The target was UDP-N-acetylenolpyruvoylglucosamine reductase from Oceanobacillus, possibly a single domain of it.

Target sequence: MKISSDILTPRDGNLKRPSQTNNASFQNLVQTQSEQLKTQEFTQMVKQITEQGDKLSRYRSFRELVKFKRMVKGFLEKATSEGYLLEKKQSFGMQGSRQLSTVKIIDEKIAKLAEDLMDEEKKTIDILGLIGEIKGLLVNIYT

Starting nanobody, numbered sequentially along the chain: QVQLQESGGGLVQAGGSLRLSCAASGNSKLLNVMGWYRQAPGKEREFVAAIKRSGITKYADSVKGRFTISRDNAKNTVYLQMNSLKPEDTAVYYCASGVWSYWGQGTQVTVSS

Folding the sequences together gives this model.
Amino acid sequence: MKISSDILTPRDGNLKRPSQTNNASFQNLVQTQSEQLKTQEFTQMVKQITEQGDKLSRYRSFRELVKFKRMVKGFLEKATSEGYLLEKKQSFGMQGSRQLSTVKIIDEKIAKLAEDLMDEEKKTIDILGLIGEIKGLLVNIYT
Amino acid sequence: QVQLQESGGGLVQAGGSLRLSCAASGNSKLLNVMGWYRQAPGKEREFVAAIKRSGITKYADSVKGRFTISRDNAKNTVYLQMNSLKPEDTAVYYCASGVWSYWGQGTQVTVSS
């Protein structure tokens, strides 16, 4: 339900009033800076998740897994509140279905990670690979 | 989707025993590892025990030797046998799968001194 598209519709050509151009430019600049700040916040969250993933791969403990999952869920909640993910009941069409699939896939990969942590034959590189898959899905949500 | 339902909680004297059950249904990809967590008043939820479908287990240090997790794969049911209970074991016990993705409603365990 975002209506900012009214401001984002550029109309070049025969504009006769510079004050209209100045106001639209300023509002676009403010909105762009806000989006850059949100992207920086998500990037910082991914860096923190990466650091926790490294701890998880080294210690291979359920304590570290719970911390990792908590960070991933916090990311997903923030992405939902900022409009990068649709709420479950508001999902329509293909893009909504893909976002729901992404969250479901992340949940399944976290469950697979728990299984692999209990498997002594899984190597650190396998654990890091699955963490990397989760991280890639998170990055795709906001980029 | 996973649904989990705990049972078996109650009041027991210190040194006593209880057996918790958790019936599970839903997406089998999310039930391969199931576990028990607990939360005492004013504390964070903490890991107690987990079990893979293959039967491999993991326990928190605070319950090793006293608690036994097991499962019946045909019934999709996980059990927690709690022996030698202490007042410090008093908490709401939650069944979980998918590492906190799916939780039951919790069952209260109270250990009196």

All structures and binding outcomes here were predictions, and none was checked by experiment.

The first candidate swapped N to S at position 32, in the binder's CDR1, and was predicted to be a stronger binder than the starting design. The start had no reliable pose on the target. With the smaller serine a pose emerged, in which S32 grazed the target's A111 and E115. Such light contact did little to explain the gain, though a short polar side chain may have fitted more easily against this helix. S32 was carried forward.

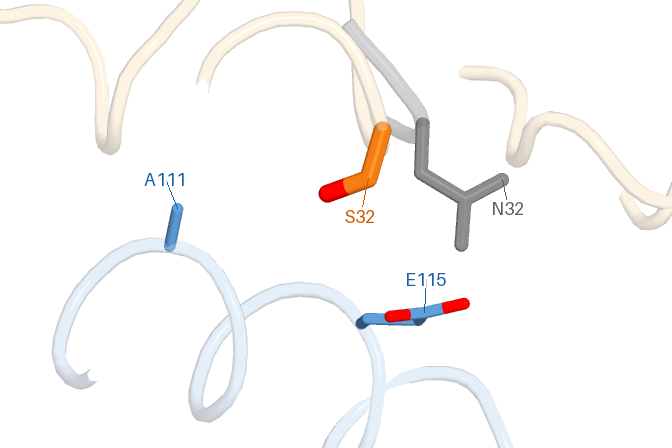
The binder's N to S at position 32 beside target A111 and E115, with the old side chain in gray, the new one in orange and target residues in blue. Only one of the repeated predictions is pictured each time, with dashes for its possible hydrogen bonds; a bond that most other predictions lack is treated as absent in the text.

The second candidate added V to P at position 33, also in CDR1, and predicted recognition of the target improved. The proline lay against the target's A114, E115 and M118, just as the valine had. The difference appeared next door, where the binder's S32 gained a hydrogen bond to E115. Proline restricts the backbone, so it may have held the serine in a better orientation while preserving the nonpolar contact. The design with S32 and P33 became the best so far.

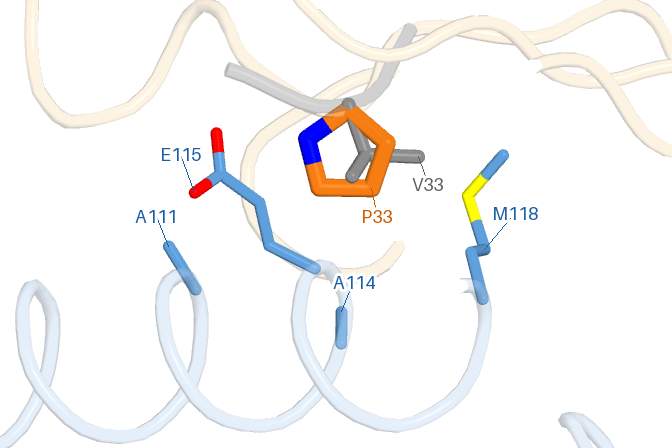
The binder's V to P at position 33, with target A111, A114, E115 and M118.

In the third candidate, the effect of K to E at position 58, in CDR2, was a sharp drop in predicted engagement relative to the best design so far. The lysine had only brushed the target's F62 and M118, yet with glutamate no dependable pose remained. Those slight contacts did not account for the loss. Charge reversal was a plausible cause, since this part of the target carried the acidic E115 and D119. K58 stayed.

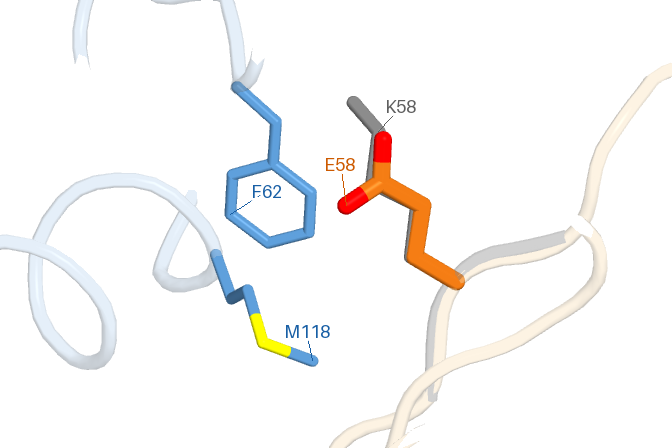
The binder's K to E at position 58, overlaid on the earlier pose, with target F62 and M118.

Within CDR1, the fourth candidate's change of L to K at position 30 greatly decreased predicted affinity. The leucine had rested against the target's D107 and E108. A lysine might seem a natural partner for two acidic residues, but this variant could not be placed reliably. The leucine's packing may have been helping to steady the loop at this stage, and L30 was retained.

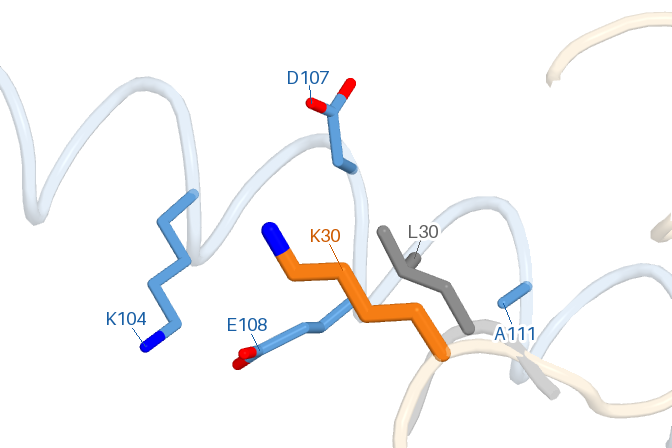
The binder's L to K at position 30, overlaid on the earlier pose, with target K104, D107, E108 and A111.

The fifth candidate combined K to H at position 29 and P to N at position 33, both in CDR1, with S to T at position 101 in CDR3. The predicted outcome was a large loss of affinity. The binder's K29 had packed against the target's E108 and formed a salt bridge with it, P33 had covered A114, E115 and M118, and S101 had hydrogen-bonded to the target's K69. With all of them altered, there was no credible pose. The loss could not be assigned to any one swap, and none was kept.

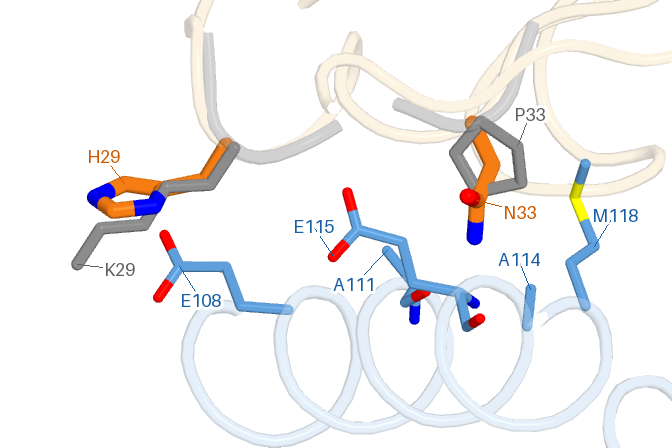
The binder's P to N at position 33 and K to H at position 29, overlaid on the earlier pose, with target E108, A111, A114, E115 and M118.

For the sixth candidate, W to V at position 100, in CDR3, was predicted to be strongly unfavorable. The tryptophan had packed against the target's F62, and the valine variant had no reliable pose. Valine is also hydrophobic, but it probably lacked the reach and broad ring surface needed to cover an exposed phenylalanine. W100 remained.

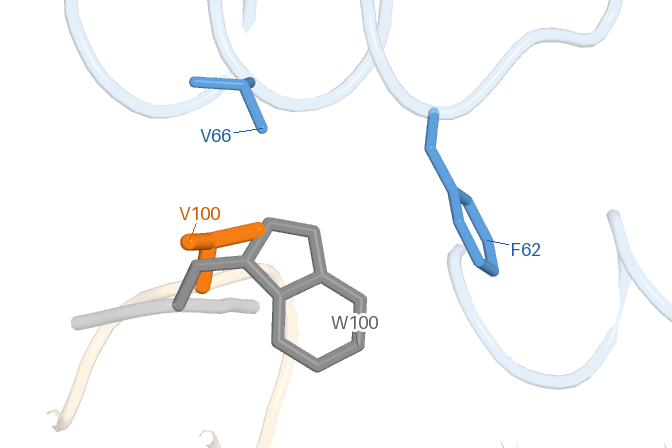
The binder's W to V at position 100, overlaid on the earlier pose, with target F62 and V66.

Swapping T to P at position 57, in CDR2, left the seventh candidate about as good a predicted binder as the best design so far. Threonine and proline each made only glancing contact with the target's M118. The binder's A50 lost its packing against M118, at no evident overall cost. Position 57 seemed peripheral enough to tolerate a rigid residue, but the swap was not adopted here.

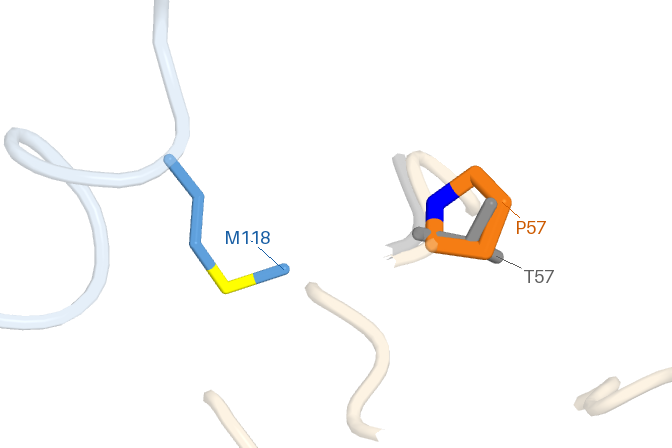
The binder's T to P at position 57, with target M118.

When the eighth candidate swapped S to G at position 32, predicted recognition deteriorated badly. The serine had both packed against the target's E115 and hydrogen-bonded to it, whereas the glycine variant found no convincing pose. Glycine removes the hydroxyl and loosens the backbone, and either could have unsettled CDR1. S32 stayed.

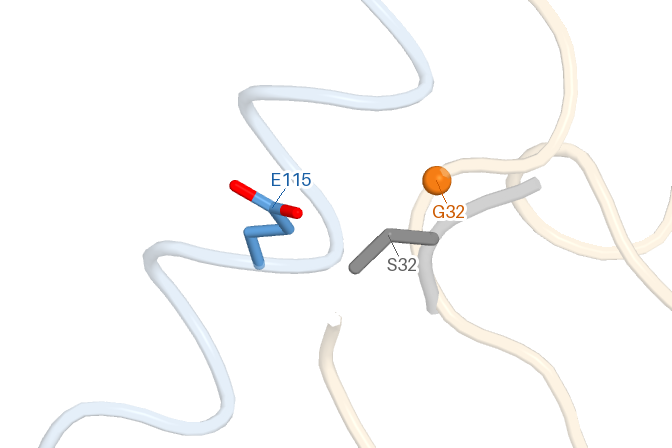
The binder's S to G at position 32, overlaid on the earlier pose, with target E115.

The ninth candidate made S to A at position 32 in CDR1, along with I to V at position 51 and I to A at position 56 in CDR2. Predicted engagement was far below that of the best design so far. Alanine could not supply the serine's hydrogen bond to the target's E115, and both isoleucines, which had lightly touched the target's M118, were shortened. No reliable pose survived. The missing hydroxyl fitted the glycine result, but the CDR2 swaps could also have contributed. All three were dropped.

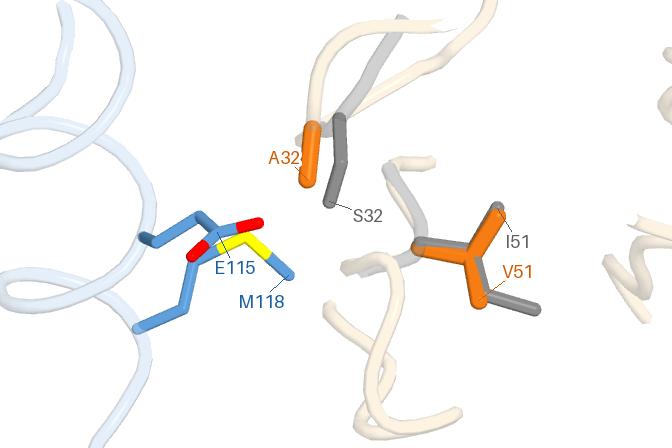
The binder's S to A at position 32 and I to V at position 51, overlaid on the earlier pose, with target E115 and M118.

In the tenth candidate, S to N at position 32 greatly decreased the binder's predicted affinity. This restored the starting residue, now beside P33, and as at the start there was no trustworthy pose. Asparagine can donate hydrogen bonds, so polarity alone did not appear sufficient to replace the serine's bond to the target's E115. Its longer amide side chain may have had the wrong geometry. The serine was kept.

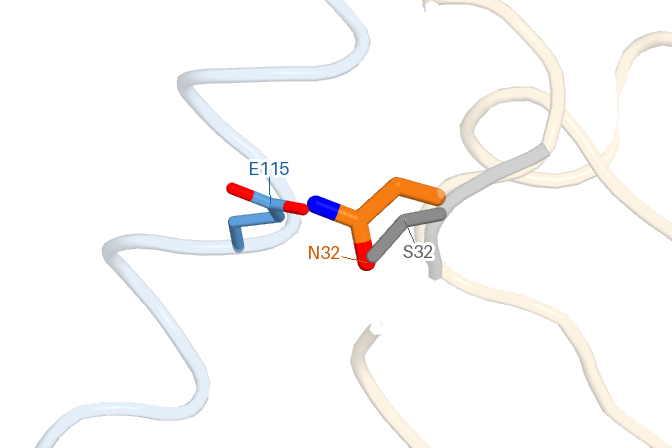
The binder's S to N at position 32, overlaid on the earlier pose, with target E115.

The eleventh candidate tried S to H at position 32, and the predicted outcome was a large loss of affinity. The serine's close contact and hydrogen bond with the target's E115 gave way to an uncertain pose. Histidine can pair with a carboxylate, but its ring was probably too bulky for a spot that suited serine. The swap was discarded.

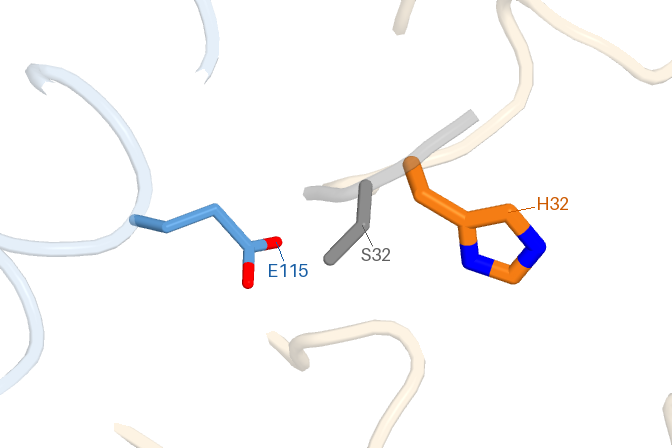
The binder's S to H at position 32, with target E115.

For the twelfth candidate, L to S at position 30 was predicted to be unfavorable. A pose persisted, but the serine made no lasting contact where the leucine had lain against the target's D107 and E108. The binder's N27 also lost its hydrogen bond to E108, and K29 lost its packing there. In CDR3, V99 gained a backbone hydrogen bond to the target's K69 and packing against A111 and A114, which apparently did not compensate. Like the lysine result, this suggested that L30 supported this design's CDR1 contacts, and it was retained.

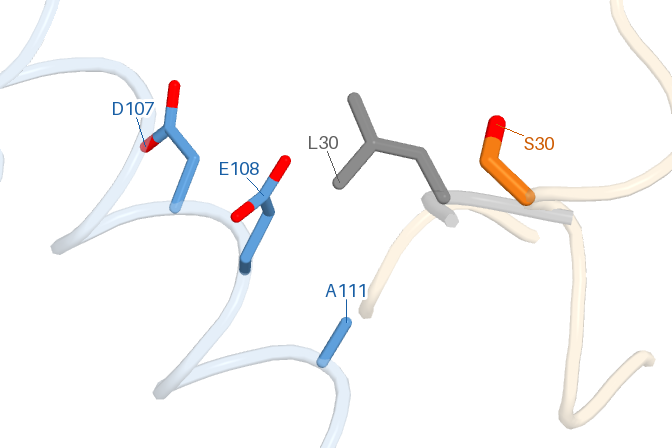
The binder's L to S at position 30, with target D107, E108 and A111.

Swapping K to D at position 58 left the thirteenth candidate a much weaker predicted binder. As with glutamate, the lysine's faint contacts with the target's F62 and M118 were replaced by no reliable pose at all. Acidic side chains of both lengths had now fared alike, which was consistent with repulsion from the target's acidic residues, although loss of the lysine's long aliphatic stem could also have mattered. K58 stayed.

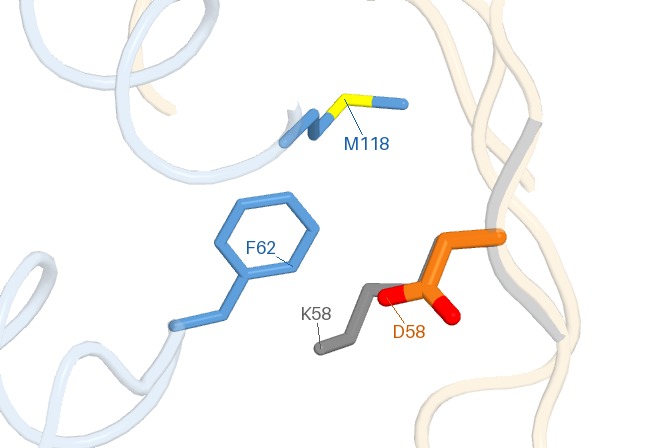
The binder's K to D at position 58, overlaid on the earlier pose, with target F62 and M118.

When the fourteenth candidate swapped S to I at position 32, predicted recognition deteriorated severely. Isoleucine brought branched, nonpolar bulk to the position where serine had hydrogen-bonded to the target's E115, and the binder could no longer be placed with confidence. Together, the variants here suggested a need for both small size and a hydrogen-bond donor. S32 was kept.

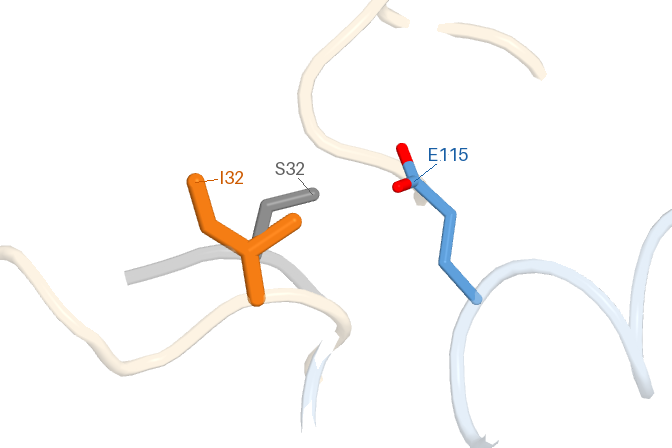
The binder's S to I at position 32, with target E115.

The fifteenth candidate combined L to K at position 30 in CDR1, T to P at position 57 in CDR2 and S to D at position 101 in CDR3. Predicted engagement improved relative to the best design so far. D101 formed a salt bridge with the target's K69, where serine had made a hydrogen bond, and the backbones of the binder's G98 and V99 gained hydrogen bonds to the same lysine. The binder's K58 now packed against the target's M118, while P57 still only grazed it. Meanwhile CDR1 loosened. K30 had no stable contact in place of the leucine's packing on D107 and E108, N27 and K29 lost their hydrogen bond and packing with E108, and P33 no longer lay against E115.

On its own, the swap at 30 had been very damaging and the one at 57 neutral, so D101 was the likeliest source of the gain, though it was never tried alone. A firmer CDR3 hold on K69 may have made the contacts around L30 dispensable. All three swaps were carried forward.

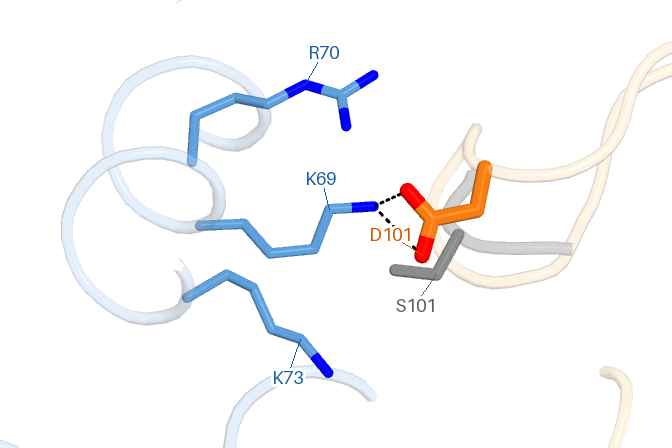
The binder's S to D at position 101, with target K69, R70 and K73.

Within CDR1, the sixteenth candidate's change of K to S at position 29 increased predicted affinity. The lysine had once formed a salt bridge with the target's E108, but by now it made no lasting contact with the target, and neither did the serine. The contacts therefore did not explain the improvement. S29 was kept.

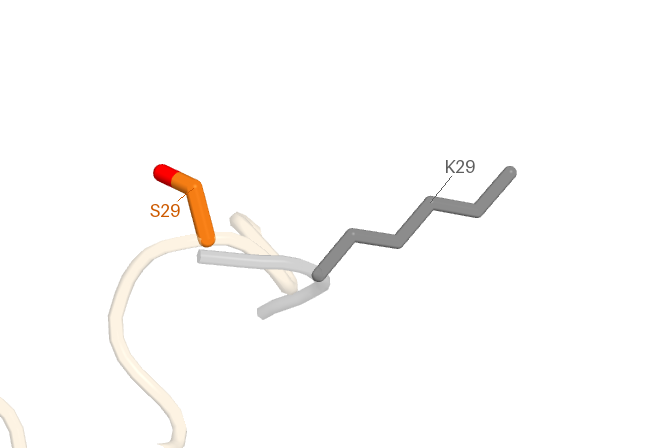
The binder's K to S at position 29, with no target residue close enough to be drawn.

That candidate was the best overall, carrying S29, K30, S32, P33, P57 and D101. It was predicted to bind far better than the start, although its modelled interface was only moderately certain.

Final sequence: QVQLQESGGGLVQAGGSLRLSCAASGNSSKLSPMGWYRQAPGKEREFVAAIKRSGIPKYADSVKGRFTISRDNAKNTVYLQMNSLKPEDTAVYYCASGVWDYWGQGTQVTVSS

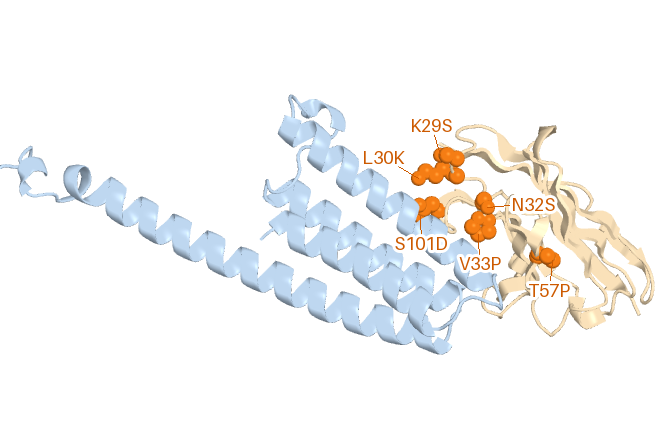
The whole final complex, with the target in pale blue, the binder in pale orange and side chains that differ from the start as orange spheres.

The predictions favored a binder that covered a largely helical site with a nonpolar center and charged edges. In CDR3, they favored a large aromatic at position 100 against the target's F62 and V66. The compact, hydrophobic V99 lay against the target's L65, K69, I110, A111 and A114, with its backbone hydrogen-bonded to K69, and an acidic residue at 101 paired with that lysine. In CDR1, they favored serine at 32 for a hydrogen bond to the target's E115, followed by proline at 33 against A114 and M118.

The rest of the modelled interface came from unchanged binder residues, of which only K58 was tested. A50 packed against the target's F62 and M118, K52 against E115 and M118, and K58 against M118. From the framework, F47 lay against F62, and E44 formed a salt bridge with the target's R63.

The predictions argued against acidic residues at binder position 58, shrinking W100 to valine, and replacing S32 with anything bulkier or with glycine. They also disfavored giving up L30 on its own, although the best design, with its added CDR3 bonds to the target's K69, did without the contacts to D107 and E108.